User: The target is a TusA family sulfurtransferase from Pseudomonadota: MEQHDPPGQVLDCSGSVCPEPVLQTRRAVAGMSPGDILEVWATDPLAELDLAVYCEHAGHELLLAETVDGTVHVRIRVSPGRQPGAG

The starting design is a 90-residue minibinder: MSAKHRRLIRKQLRIIPGMSVIQQANGYRRMFAFLRAKRREVPPGMFRRFEAINREIERYAPYAASSSRARRELRRLNREFERALLRLLQ

How does it sit?

Reply: All structures and binding effects here are predictions from modelled interfaces, not measurements. Two binder helices lie against the target. The binder's Ile15, Ile16 and Met19 gather around target Leu46, and its Gln12, Met31 and Phe34 around target Leu49. Binder Lys11, Arg30 and Lys38 form salt bridges with the target's acidic residues.

User: Judge the R39E variant for the first round: does binding drop?

Reply: Yes, it is predicted to drop. Neither side chain at this second-helix position keeps a target contact. Binder Arg30 loses its salt bridge to target Asp44, but any link is unclear. The starting design remains the parent sequence.

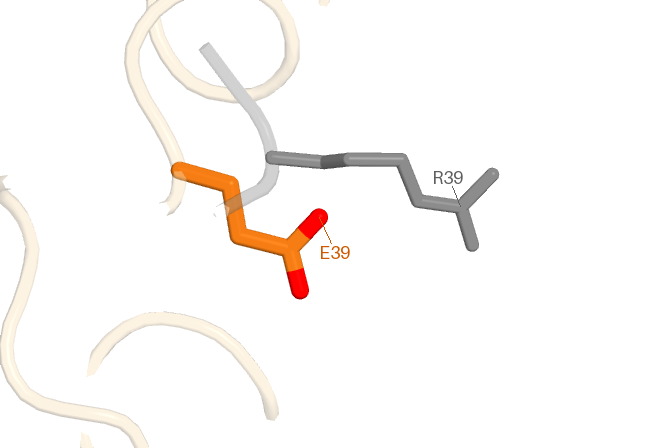
R39E, with no target residue near enough to draw; close-ups show old side chains gray, new ones orange and target residues blue. Each close-up shows one of several predicted models, with close polar atoms joined by dashes; the text counts only contacts that most of the models share.

User: Does K4R retain less affinity than the parent sequence?

Reply: Yes, it is predicted to retain less. In the first helix, Lys4 hydrogen-bonds to the backbone of target Leu62. Arginine bonds to neighboring Leu63 instead and rests against it, so its bulkier tip may suit this strand less well.

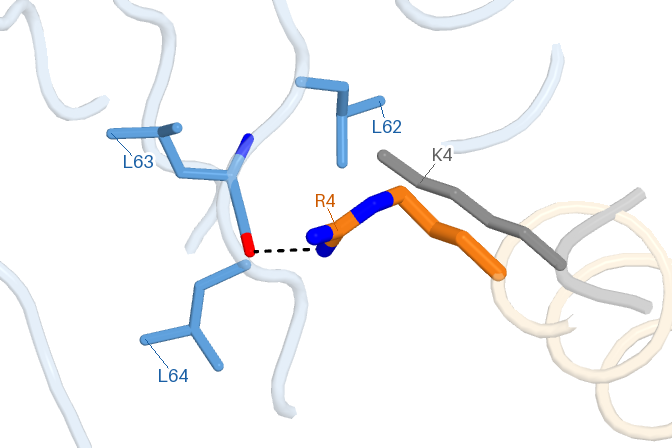
K4R beside target Leu62, Leu63 and Leu64.

User: Would I16E/R30K disrupt binding?

Reply: Yes, severely, in the model. Ile16 leans on target Leu46, a contact glutamate gives up. Arg30 pairs with target Asp44 and Asp50, whereas lysine pairs only with Asp50. Either loss could be responsible.

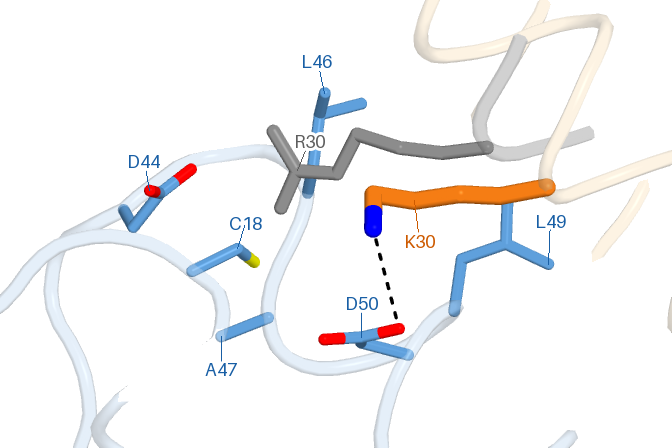
R30K near target Asp44, Leu46 and Asp50.

User: Suppose A65R were introduced. What would happen to binding?

Reply: Probably little change. This binder loop position makes no lasting target contact with either side chain. The parent sequence stays.

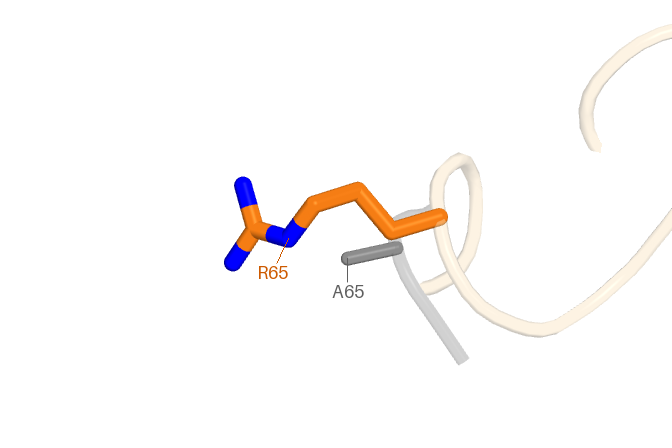
A65R, with no target residue close enough to draw.

User: Judge I15V: does binding drop?

Reply: Yes, the predicted drop is large. Ile15 covers target Pro45 and Leu46, while valine, one carbon shorter, only grazes Pro45. Binder Arg30 also loses target Asp44. Reaching the nonpolar Leu46 appears to matter.

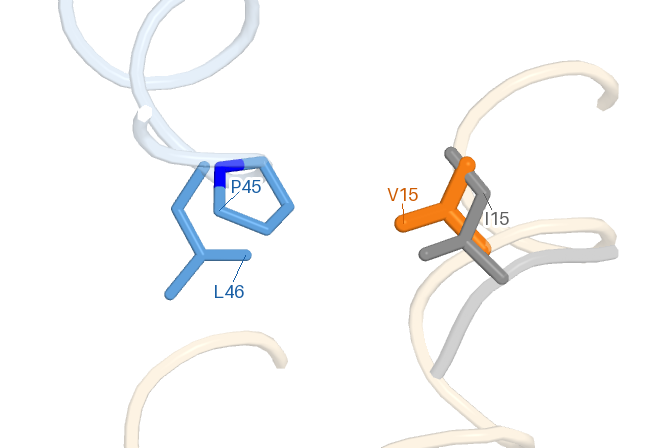
I15V beside target Pro45 and Leu46.

User: Does Q12T/S66H retain less affinity?

Reply: No, it is predicted to hold more. Gln12 rests on target Leu49, while threonine just brushes Leu46 and Leu49. Binder loop position 66 has no steady contact before or after. The contacts don't explain the gain or single out either replacement, and both enter the parent sequence.

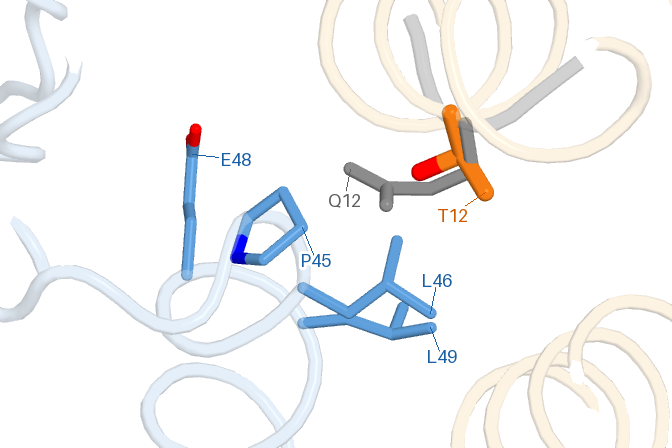
Q12T near target Leu46 and Leu49.

User: Would L8K/K11Y disrupt binding?

Reply: Yes, the predicted disruption is severe, and no reliable bound arrangement emerges. In the parent sequence, Leu8 lies against target Glu48 and Leu49, and Lys11 forms a salt bridge with Glu48. Removing a nonpolar contact and a charge pair together may be too much, though the new contacts are unknown.

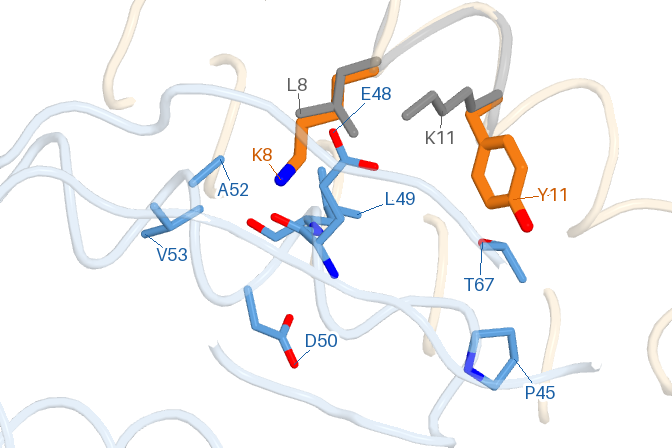
L8K/K11Y laid onto the earlier design's pose, near target Glu48, Leu49 and Ala52.

User: Suppose L8K/R30M were introduced. What then?

Reply: Binding would probably weaken greatly. Lys8 gains a salt bridge to target Glu48 but leaves Leu49. Met30 makes several close contacts yet, being uncharged, forfeits arginine's bridges to target Asp44 and Asp50. The two effects can't be separated.

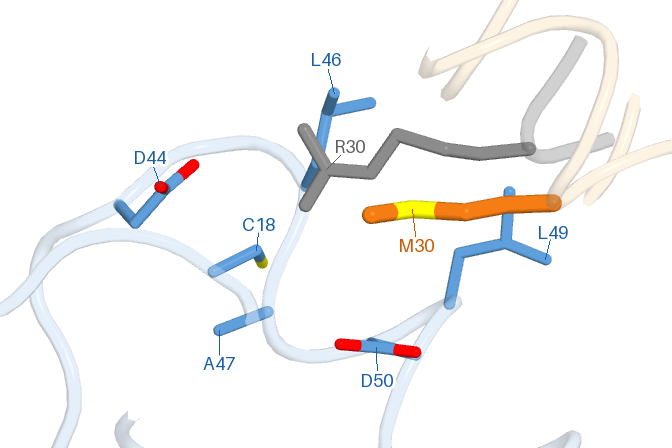
R30M among target Cys18, Asp44, Leu46 and Asp50.

User: Judge P17L: does binding drop?

Reply: No, it is predicted to climb. Neither residue holds a target contact, but binder Thr12 settles onto target Leu49 while binder Ile15 leaves Pro45. Proline lacks a backbone amide hydrogen, so replacing it may steady the first helix. P17L is carried forward.

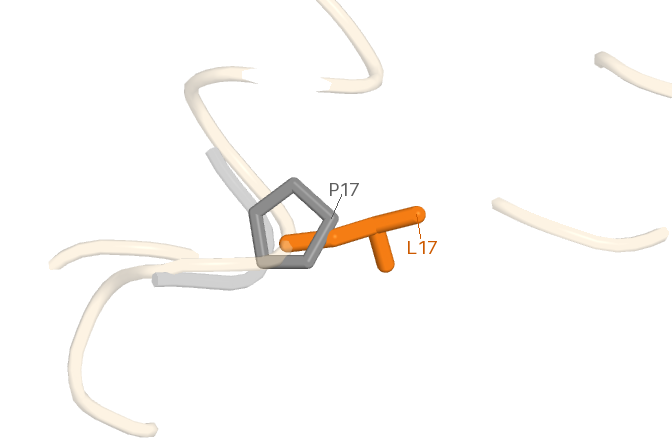
P17L, with no target residue close enough to draw.

User: Does K38I retain less affinity?

Reply: No, its computed affinity is higher. Isoleucine still rests on target Glu56, without lysine's salt bridge. Binder His5 now hydrogen-bonds to Glu56, and binder Lys11 adds contact with target Glu48 and a hydrogen bond to target Ala65's backbone. These gains may outweigh the lost charge pair. K38I joins the parent sequence.

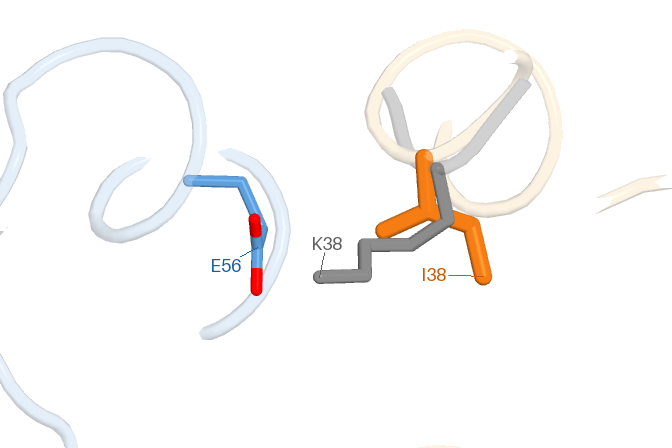
K38I beside target Glu56.

User: Would K4R/R30T disrupt binding?

Reply: Yes, modelled binding suffers. Arg4 keeps the backbone bond to target Leu62 this time. Short, neutral Thr30 touches target Leu49 and Asp50 but loses both salt bridges, and binder Ile15 and Ile16 come off target Leu46. K4R was unfavorable alone, so threonine's share is uncertain.

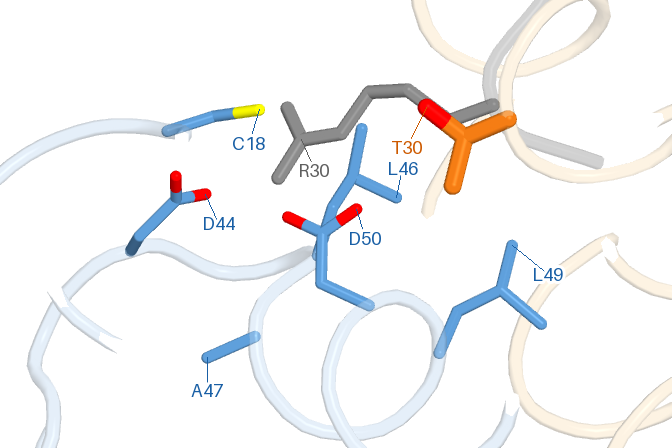
R30T near target Asp44, Leu49 and Asp50.

User: Suppose A33V were introduced. What would happen?

Reply: Binding would probably change little. Valine sits against target Val53, which alanine only skims, but binder Ala37 loses contact with target Glu56, perhaps offsetting that. Ala33 stays.

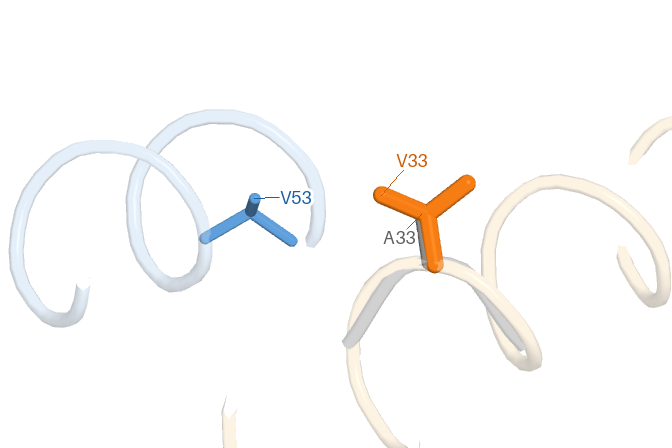
A33V beside target Val53.

User: Judge L8N: does binding drop?

Reply: Yes, a drop is predicted. Asparagine only grazes target Glu48, Leu49 and Ala52. It seems too short and polar to replace leucine's snug contact with the first two.

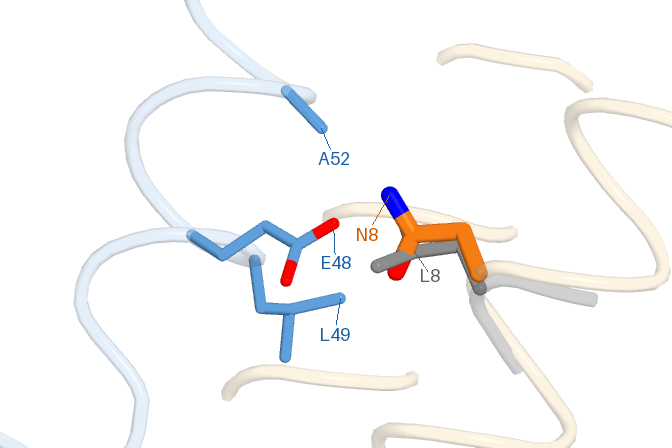
L8N near target Glu48, Leu49 and Ala52.

User: Does L8F/K11Q retain less affinity?

Reply: Yes, less is predicted. Phe8 keeps leucine's contacts and adds target Ala52. Gln11 hydrogen-bonds to target Glu48 and the Ala65 backbone but cannot form a salt bridge. The lost charge is a plausible cause, though the bulky ring could also contribute.

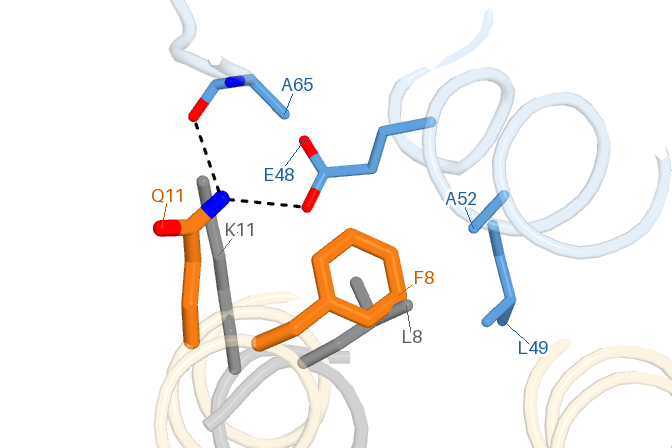
L8F/K11Q with target Glu48, Leu49, Ala52 and Ala65.

User: Would I15F/I38K disrupt binding?

Reply: Yes, the model has it weakening. Phe15 rests on target Pro45 instead of Leu46. Lys38 regains its salt bridge to target Glu56, while the contacts that binder His5 and Lys11 gained with K38I vanish. Both replacements may cost something.

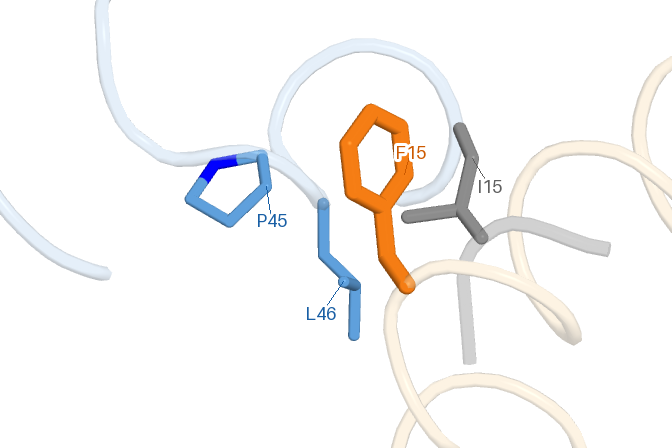
I15F beside target Pro45 and Leu46.

User: Suppose L8Q were introduced. What then?

Reply: Binding would likely stay about level. Glutamine leaves target Leu49 but lies against Glu48 and Ala52 and hydrogen-bonds to Glu48. Its extra length over asparagine may allow that compensation. Leu8 stays.

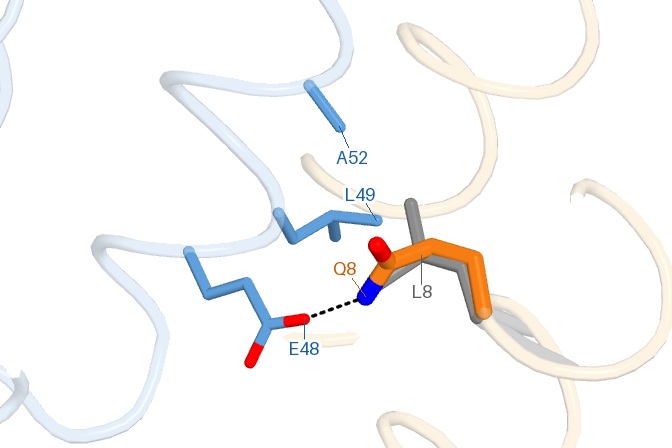
L8Q near target Glu48, Leu49 and Ala52.

User: Judge A33K/F34L: does binding drop?

Reply: No, it is predicted to hold steady. Lys33 makes fuller contact with target Val53 than alanine does. Leu34 keeps phenylalanine's contacts with target Leu49 and Val53 but loses Ala52. Gain and loss may cancel, and neither replacement is kept.

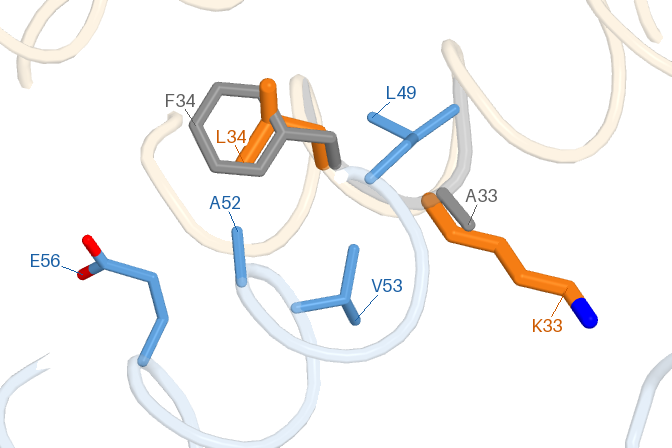
A33K/F34L near target Leu49, Ala52, Val53 and Glu56.

User: Which design is best overall, and what does this target want?

Reply: The best carries Q12T/P17L/K38I/S66H and is predicted to bind far better than the start, with a confidently modelled interface: MSAKHRRLIRKTLRIILGMSVIQQANGYRRMFAFLRAIRREVPPGMFRRFEAINREIERYAPYAAHSSRARRELRRLNREFERALLRLLQ

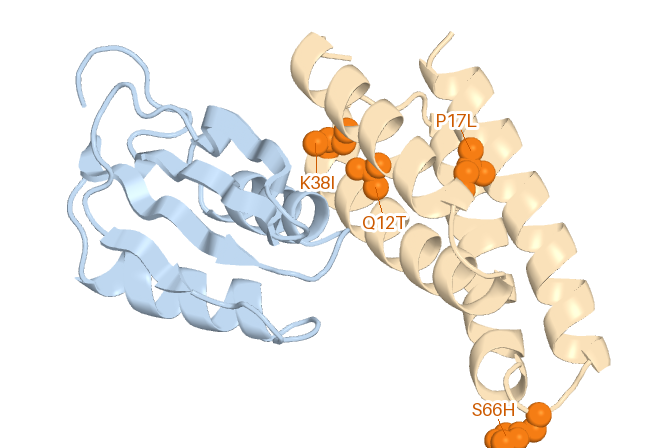
The final complex, with the target pale blue, the binder pale orange and side chains differing from the start as orange spheres.

The predictions favor nonpolar cover for the target's Leu46, Leu49 and Val53. Binder Ile15, Ile16 and Met19 cover Leu46, with Ile15 the best supported. Binder Leu8, Thr12, Met31 and Phe34 meet Leu49, and Phe34 also reaches Val53. Position 8 tolerates glutamine, and position 33 accepts larger side chains without benefit.

They also favor positive charge at particular sites: binder Lys11 facing target Glu48, and binder Arg30 spanning target Asp44 and Asp50, although both were only replaced alongside other changes. Near target Glu56, isoleucine at binder position 38 beats lysine, with binder His5 supplying a hydrogen bond. Lysine is preferred at binder position 4, against the target's strand, and leucine over proline at 17.

On these predictions, avoid shortening the binder's Ile15, putting asparagine at 8 or glutamate at 39, and be wary of lysine at 8 or of giving up Ile16, Lys11 or Arg30.